# Nanobody variants against a head-to-tail stopper

The target is a head-to-tail stopper protein, or possibly one domain of it. Its binding site is a mostly helical surface, mixing hydrophobic and acidic side chains, with a few strand residues alongside.

Target sequence: MSDQLTVVIYHNRSRDNFRGYQDDHRLVRVFDYQTKLRSPEAICEHAFMVFNAPEETLEIDDFLLAVGYRERELRSLSVGDVVVIGETAWACDRIGWKHVRLTAEQVTP

The binder is a 117-residue nanobody that starts as: QLQLVESGGGLVQAGGSMRLSCAASGSIIFKVMGWHRQAPGKQRELVAAIGPKSSKYDDSVKGRFTISRDNTKNTVYLQMNSLKVEDTAVYYCARPPLVNSERVWYWGQGTQVTVSS

Predicted complex (target, then binder):
């Protein structure tokens, strides 16, 4: 059995997402992967780094994640987007991450 | 669904070269692919990866190994130069799981590479 946590990336599709996450914003599930990291802060910071850094600066395991993300033609992880770790959701803010609760109406498959 | 078949392994003297091939049963154009290896008593490790526009290598093989792709043959290659005894391992071609609904790695059967001193 895996000691890894599932990380799910949601992109914010609302027009004002650049101002930060709002509980009525529309989200689309775009990517998921496994991590051995445990703390939500470490997982979220790692995700932001991997999905924003130039891929040539990444070590090979992170490179694999980054190019897989780009293989789906996804834009960089940005303010207003949400990282879900198990059952907890964390919105990307201008400074750090904010614990949030998602509703079914927000999520588009 | 996707089948991967490695070939090209064998016995080689230290300092020598070898090219491994990985034939895929479906299109791998623009897809992320990797080469892993597993030495006796060690965990399987990623040594080279190829994405749509770039490739990356583990520090232990950088400068010596080259991953490449031939889209017309749906084949990924690993060119291994300046081989060392510590490169002895079973080499696996792999397609990593990139989405939650596809949680299964696709692995080839592996090909043995043995580097003698």
């Amino acid at each position: 059995m895996s000691d890894q946590l599932t990380v799910v990336i949601y992109h914010n599709r609302s027009r004002d997402n650049f101002r930060g996450y709002q509980d009525d914003h529309r989200l689309v599930r775009v990517f998921d992967y496994q991590t051995k990291l445990r703390s939500p802060e470490a997982i979220c910071e790692h995700a932001f780094m991997v999905f924003n850094a130039p891929e040539e600066t990444l070590e090979i395991d992170d490179f694999l994640l980054a190019v897989g993300y780009r293989e789906r033609e996804l834009r960089s992880l940005s303010v207003g987007d949400v990282v879900v770790i198990g059952e907890t959701a964390w919105a990307c803010d201008r400074i750090g991450w904010k614990h949030v609760r998602l509703t079914a109406e927000q999520v588009t498959p | 669904q996707l089948q991967l078949v490695e070939s090209g392994g064998g016995l080689v003297q230290a300092g020598g070269s070898m090219r491994l091939s990985c034939a895929a049963s479906g299109s791998i154009i623009f897809k992320v692919m990797g080469w892993h290896r597993q030495a006796p008593g060690k965990q399987r490790e990623l040594v080279a990866a190829i994405g749509p526009k770039s490739s990356k290598y583990d520090d232990s093989v950088k400068g010596r190994f080259t991953i490449s792709r031939d889209n017309t043959k749906n084949t990924v290659y690993l060119q291994m130069n300046s081989l060392k005894v510590e490169d002895t391992a079973v080499y696996y071609c792999a397609r990593p799981p990139l989405v939650n609904s596809e949680r299964v790695w696709y692995w080839g059967q592996g090909t043995q590479v043995t580097v003698s001193s």

Numbering runs sequentially along each chain and follows no antibody scheme. However plausible they look, all structures and binding effects here are computed, not measured. Each mutant is built on and compared with the template, the best design up to that point.

## 1. p.Arg95Lys

With p.Arg95Lys, predicted affinity falls. In the template, Arg95 of CDR3 forms a salt bridge with target Glu71. Lysine keeps the charge, so arginine's longer reach and forked guanidinium group may be what matters, although the mutant cannot be placed reliably on the target.

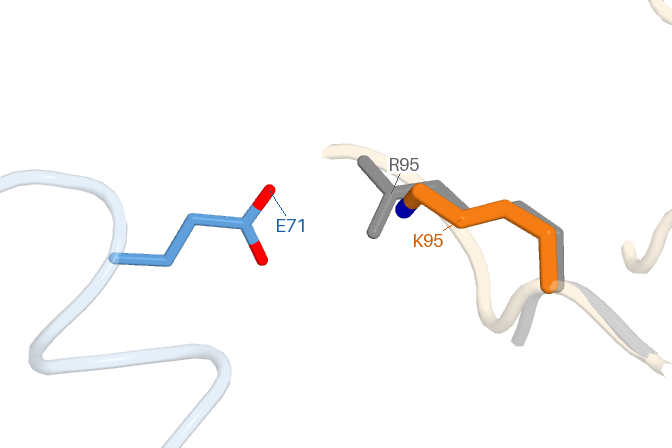
The p.Arg95Lys edit beside target Glu71, with the old side chain gray, the new one orange and the target blue. Dashes in these pictures mark polar contacts in a single prediction; the text goes by what most predictions agree on, which may be fewer bonds.

## 2. p.Lys56Phe

The CDR2 edit p.Lys56Phe is predicted to be damaging. Lys56 hydrogen-bonds to the target backbone at Glu56 and Leu58 while lying against target Ile60 and Phe63. Phenylalanine offers hydrophobic surface but no side-chain donor, a likely cost, though its pose is uncertain.

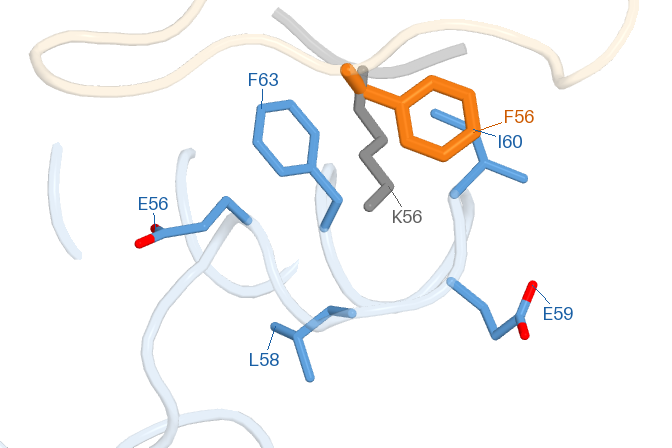
The p.Lys56Phe edit with target Glu56, Leu58, Ile60 and Phe63.

## 3. p.Arg95Asn + p.Trp105Tyr

The CDR3 pair p.Arg95Asn + p.Trp105Tyr is disfavored by the calculation, and no dependable complex emerges. Short, neutral asparagine cannot reproduce the salt bridge to target Glu71, whereas Trp105 only grazes target Leu64. That makes position 95 the likelier culprit, but the two effects cannot be separated.

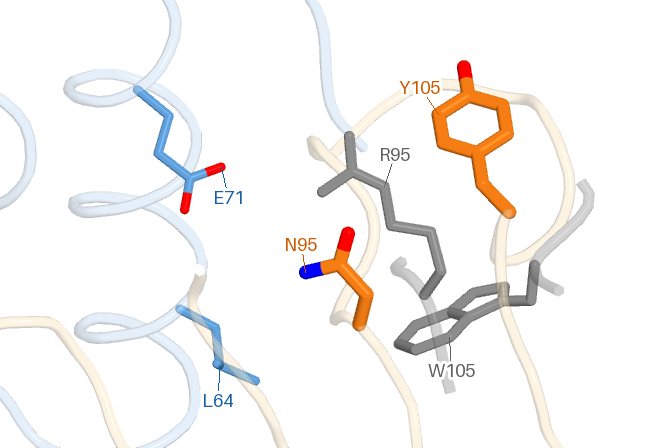
The p.Arg95Asn + p.Trp105Tyr edits with target Leu64 and Glu71.

## 4. p.Ser55Pro

The p.Ser55Pro mutant is predicted to bind worse. Ser55 makes only glancing contact with target Phe63, which hardly explains the result, and the mutant's placement is unsure. Proline may distort the CDR2 backbone that positions its neighbors, Ser54 and Lys56.

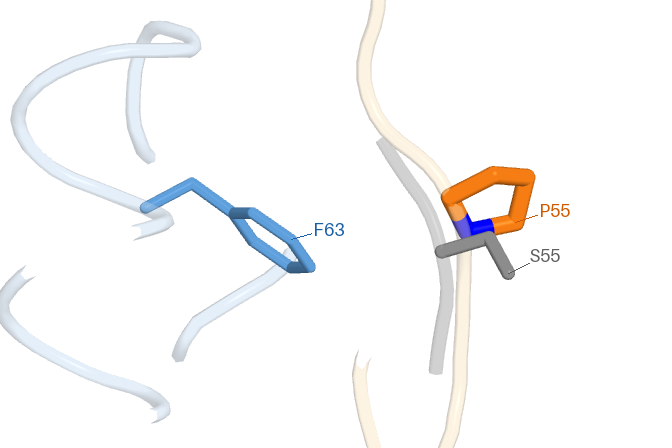
The p.Ser55Pro edit beside target Phe63.

## 5. p.Lys56Ser

Predicted affinity falls with p.Lys56Ser. There is no trustworthy pose, but serine is probably too short to reach the target backbone or cover target Ile60 and Phe63. Taken with phenylalanine, this suggests that the position needs both lysine's long aliphatic stem and its charged tip.

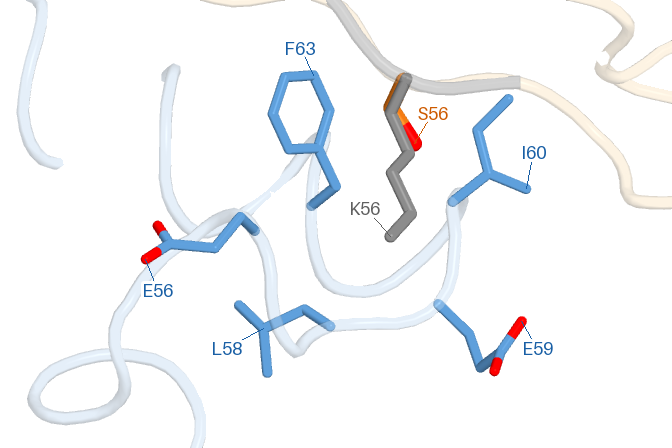
The p.Lys56Ser mutant laid onto the template's pose, with target Glu56, Leu58, Ile60 and Phe63.

## 6. p.Ser54Trp

The calculation disfavors p.Ser54Trp. Ser54, in CDR2, hydrogen-bonds to target Glu55 and rests against target Phe63. A bulky indole may be unable to keep that polar contact in the same space, though the mutant's geometry is unresolved.

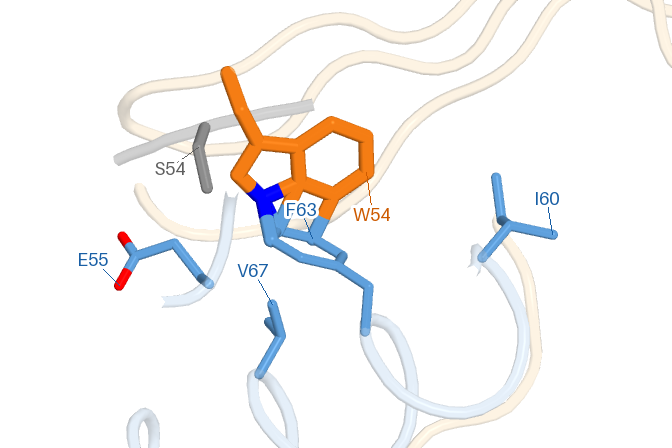
The p.Ser54Trp edit with target Glu55, Ile60, Phe63 and Val67.

## 7. p.Ser54Arg

At the same position, p.Ser54Arg is predicted to be damaging. A positive charge ought to suit target Glu55 and Glu56, yet no convincing pose results. On this template, a long, flexible arginine apparently does not make up for serine's compact hydrogen bond.

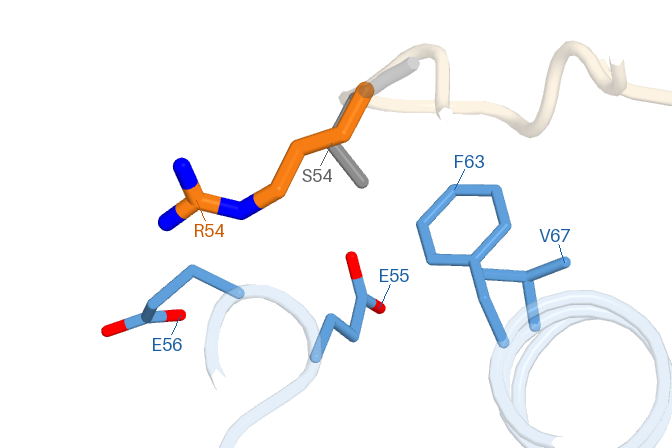
The p.Ser54Arg edit with target Glu55, Glu56, Phe63 and Val67.

## 8. p.Ala49Arg

With p.Ala49Arg, predicted affinity falls sharply. The methyl group of Ala49, in CDR2, sits against target Phe63. The mutant cannot be positioned with confidence, but arginine would presumably force both bulk and charge into a close hydrophobic contact.

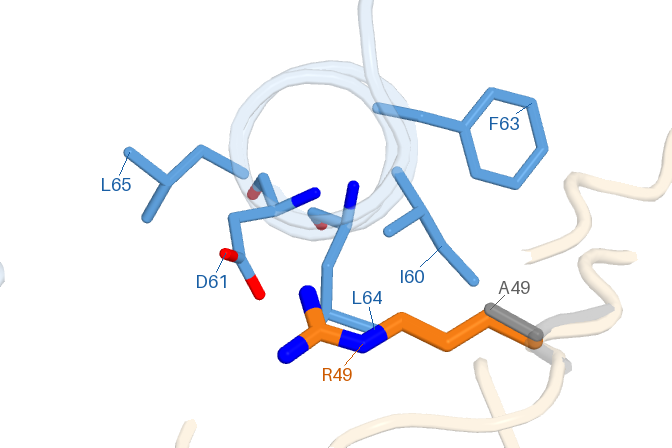
The p.Ala49Arg mutant laid onto the template's pose, with target Ile60, Phe63 and Leu64.

## 9. p.Asn100Ser + p.Val104Thr

The CDR3 mutant p.Asn100Ser + p.Val104Thr is predicted to bind better and becomes the template. Asn100 only brushes target Arg29 and Asp32, whereas Ser100 hydrogen-bonds to Asp32, a natural partner for a hydroxyl. Binder Leu98 also gains packing against target Glu71 and Arg72. Position 104 has no steady target contact before or after, so serine offers the more visible explanation, but neither edit is tested alone.

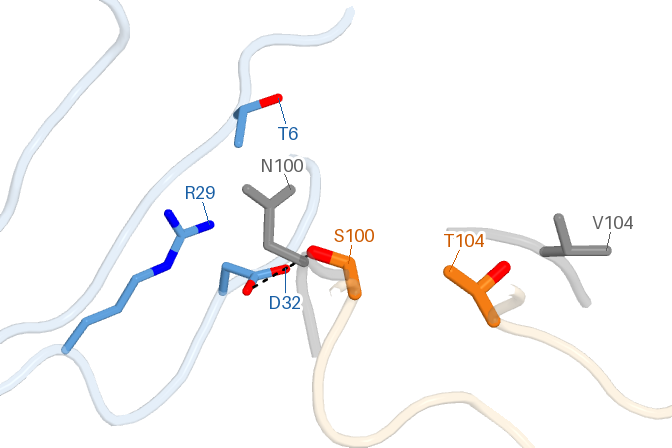
The p.Asn100Ser + p.Val104Thr edits with target Thr6, Arg29 and Asp32.

## 10. p.Leu98Tyr

Predicted affinity rises with p.Leu98Tyr, and this CDR3 edit is carried forward. Leucine lies against target Gly68, Glu71 and Arg72. Tyrosine keeps the Gly68 contact, reaches target Phe31 and hydrogen-bonds to the backbone of target Leu64. A glycine leaves room on a helix surface, which plausibly suits a flat ring anchored by its hydroxyl.

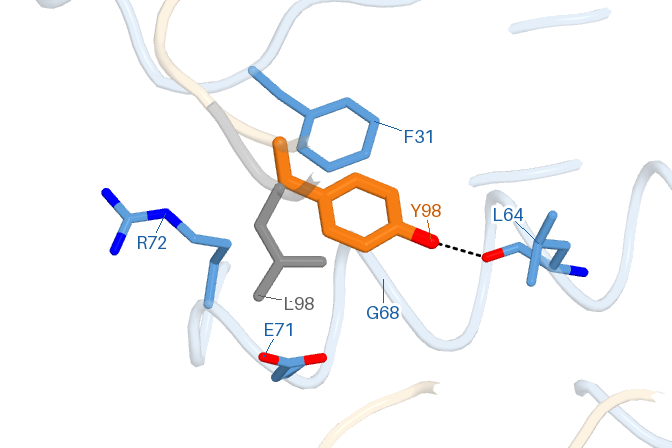
The p.Leu98Tyr edit with target Phe31, Leu64, Gly68, Glu71 and Arg72.

## 11. p.Arg95Lys + p.Ser101Asp

Together, p.Arg95Lys + p.Ser101Asp are predicted to be damaging. Lys95 makes no steady target contact, so the salt bridge to target Glu71 disappears, and the backbone hydrogen bond from binder Val32 to that glutamate goes too. Position 101 has no lasting contact either way. Aspartate may contribute, but the result agrees with the first mutant: charge alone seems insufficient at position 95.

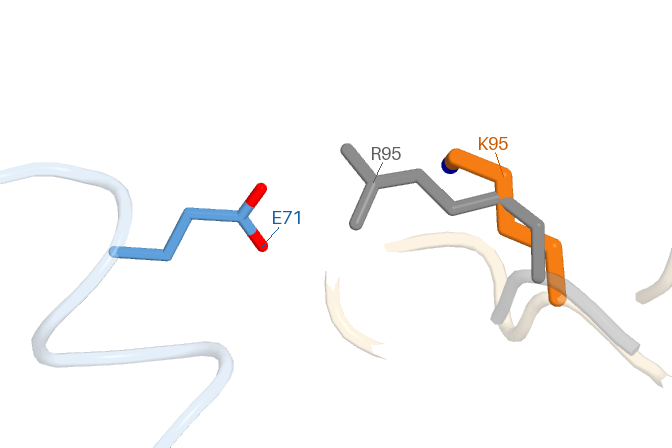
The p.Arg95Lys edit beside target Glu71.

## 12. p.Tyr98Pro

The p.Tyr98Pro mutant is predicted to bind worse. Proline gives up tyrosine's packing on target Phe31 and Gly68 and its hydrogen bond to target Leu64, with no steady contact in return. Binder Ser101 gains a hydrogen bond to target Asp32, apparently too little to compensate.

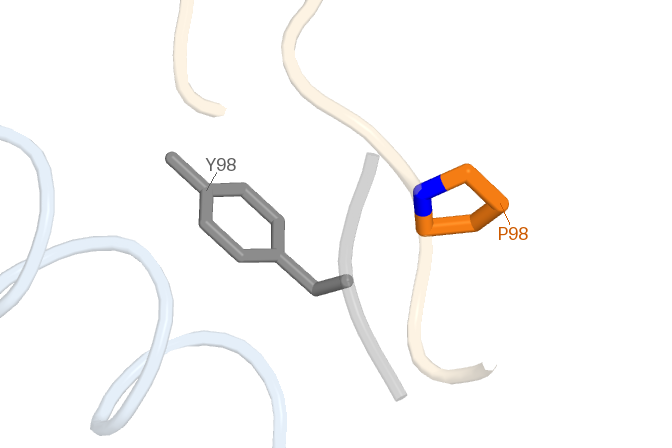
The p.Tyr98Pro edit, with the old binder laid onto the new pose and no target residue close enough to draw.

## 13. p.Ser54Arg

On the current template, p.Ser54Arg is predicted to be tolerated, with essentially no change, so serine stays. Arginine replaces the hydrogen bond to target Glu55 with salt bridges to Glu55 and Glu56, and still touches Phe63. Meanwhile, packing is lost between binder Val32 and target Glu71, and between binder Lys56 and target Glu59. Gains and losses may cancel, and the contrast with mutant 7 suggests that the edit's effect depends on the rest of the binder.

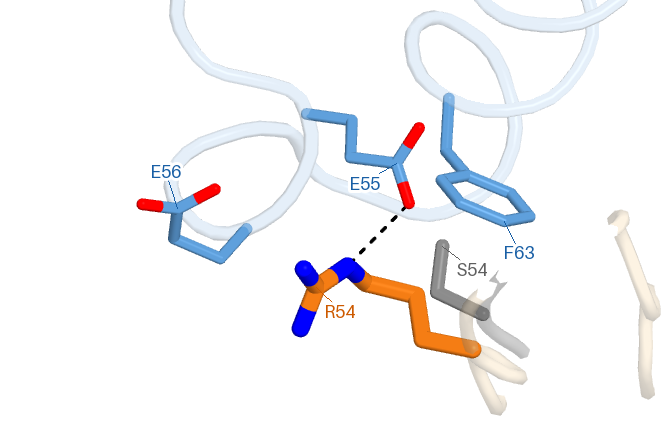
The p.Ser54Arg edit with target Glu55, Glu56 and Phe63.

## 14. p.Ile29Ser

The CDR1 edit p.Ile29Ser is favored by the calculation and joins the template. Neither residue contacts the target steadily, so direct contacts do not explain the gain. Nearby, binder Val32 picks up packing on target Leu64, a contact also seen in the starting design. Perhaps the smaller, polar residue lets the loop settle differently.

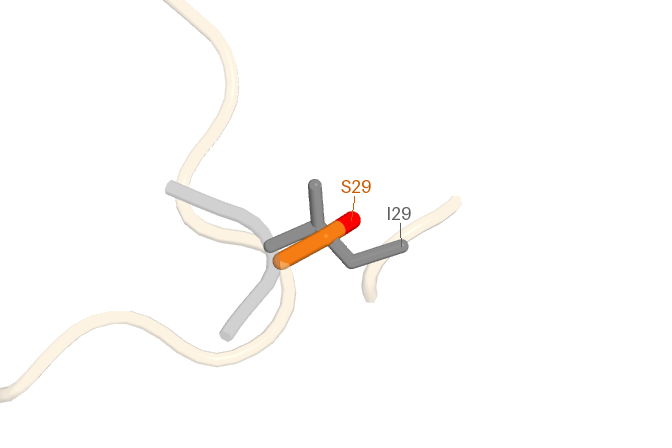
The p.Ile29Ser edit, with no target residue close enough to draw.

## 15. p.Ile50Trp + p.Tyr57Val

With p.Ile50Trp + p.Tyr57Val in CDR2, predicted affinity holds about level, and neither edit is kept. Position 50 loses a faint contact with target Phe63, while position 57 skims target Ile60 as before. Binder Pro52 and Asp58 gain packing on target Glu71 and Ile60, respectively, and binder Lys56 loses its packing on Ile60. Both edited positions seem peripheral, which may be why such large size changes are absorbed.

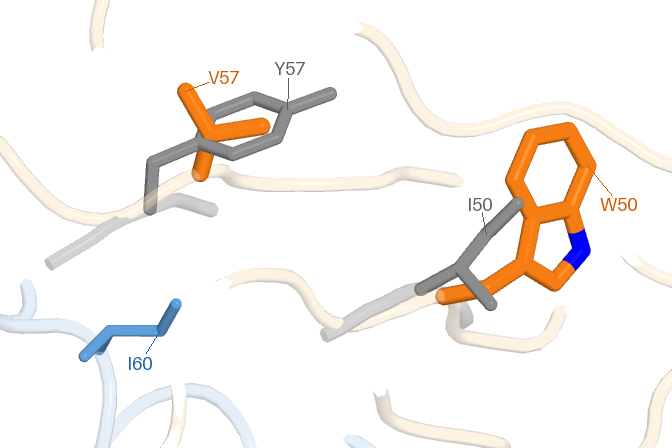
The p.Ile50Trp + p.Tyr57Val edits with target Ile60.

## 16. p.Pro96Leu

The p.Pro96Leu mutant is predicted to bind far worse. Pro96 rests on target Leu64, and its ring restrains the CDR3 backbone next to Arg95. Leucine is also hydrophobic, so lost rigidity or added bulk is the likelier problem, though no reliable pose is available to check.

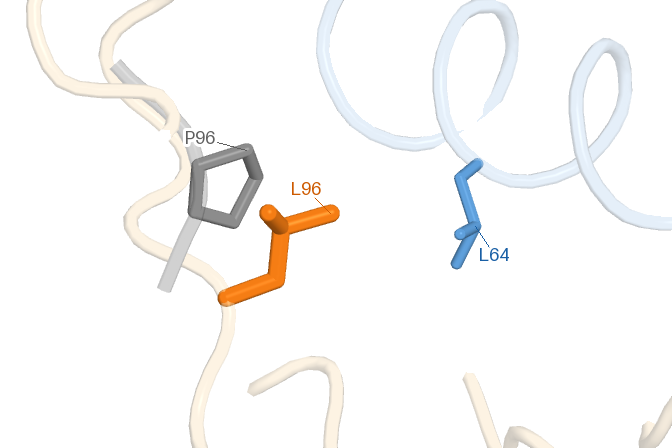
The p.Pro96Leu edit beside target Leu64.

## 17. p.Ala49Leu

The calculation strongly disfavors p.Ala49Leu. In the template, Ala49 nestles against target Ile60 and Phe63, whereas the mutant has no well-defined placement. Since hydrophobic leucine and charged arginine both fare badly, lack of room is the simplest inference.

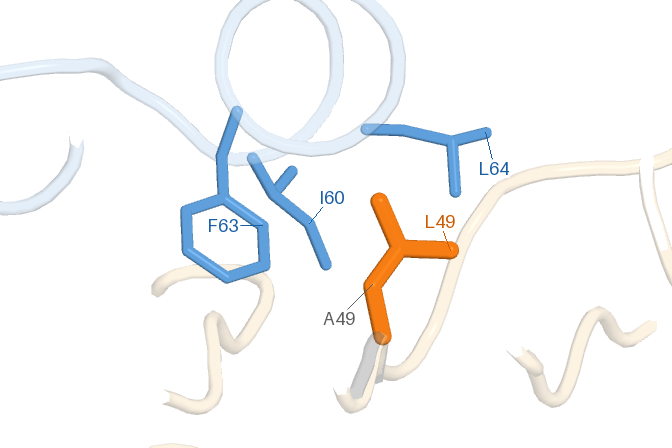
The p.Ala49Leu mutant laid onto the template's pose, with target Ile60, Phe63 and Leu64.

## What this target wants

The best design is mutant 14, which carries p.Ile29Ser + p.Leu98Tyr + p.Asn100Ser + p.Val104Thr. It is predicted to bind far better than the start, and its interface is modelled with confidence.

Final sequence: QLQLVESGGGLVQAGGSMRLSCAASGSISFKVMGWHRQAPGKQRELVAAIGPKSSKYDDSVKGRFTISRDNTKNTVYLQMNSLKVEDTAVYYCARPPYVSSERTWYWGQGTQVTVSS

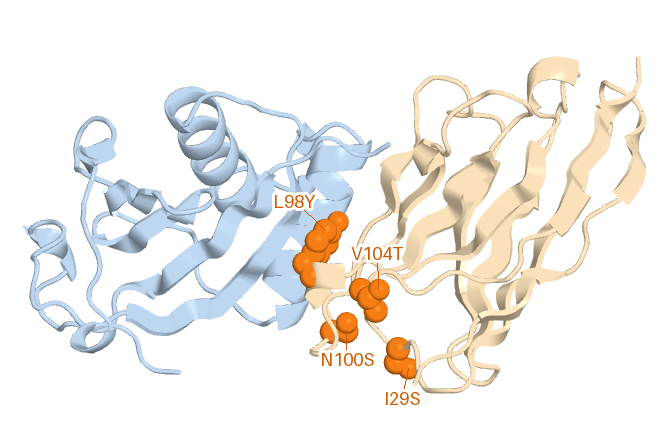
The final complex, with the target pale blue, the binder pale orange and side chains that differ from the start as orange spheres.

The predictions favor a binder that covers target Ile60, Phe63, Leu64 and Val67 with closely fitting nonpolar residues: Val32, framework Leu46, a small Ala49 and a rigid Pro96. Around these they favor specific polar partners, with Arg95 and the Val32 backbone holding target Glu71, and Lys56 reaching the target backbone at Glu56 and Leu58. Serine suffices at binder position 54, opposite target Glu55, where arginine is at best neutral.

Tyrosine is the preferred residue of those tried at binder position 98. In the final model it spans target Phe31 and Tyr33 on the strand and Leu64, Leu65 and Gly68 on the helix, and its hydrogen bond now runs from its backbone to target Arg72. Binder Ser29 and the Ser100 and Thr104 pair are also favored, possibly indirectly, since target Asp32 ends up paired with binder Arg103.

The calculations argue most strongly against enlarging binder Ala49 or swapping Pro96 for leucine. They also disfavor replacing Arg95 or Lys56, putting tryptophan at position 54, and introducing proline at position 55 or 98.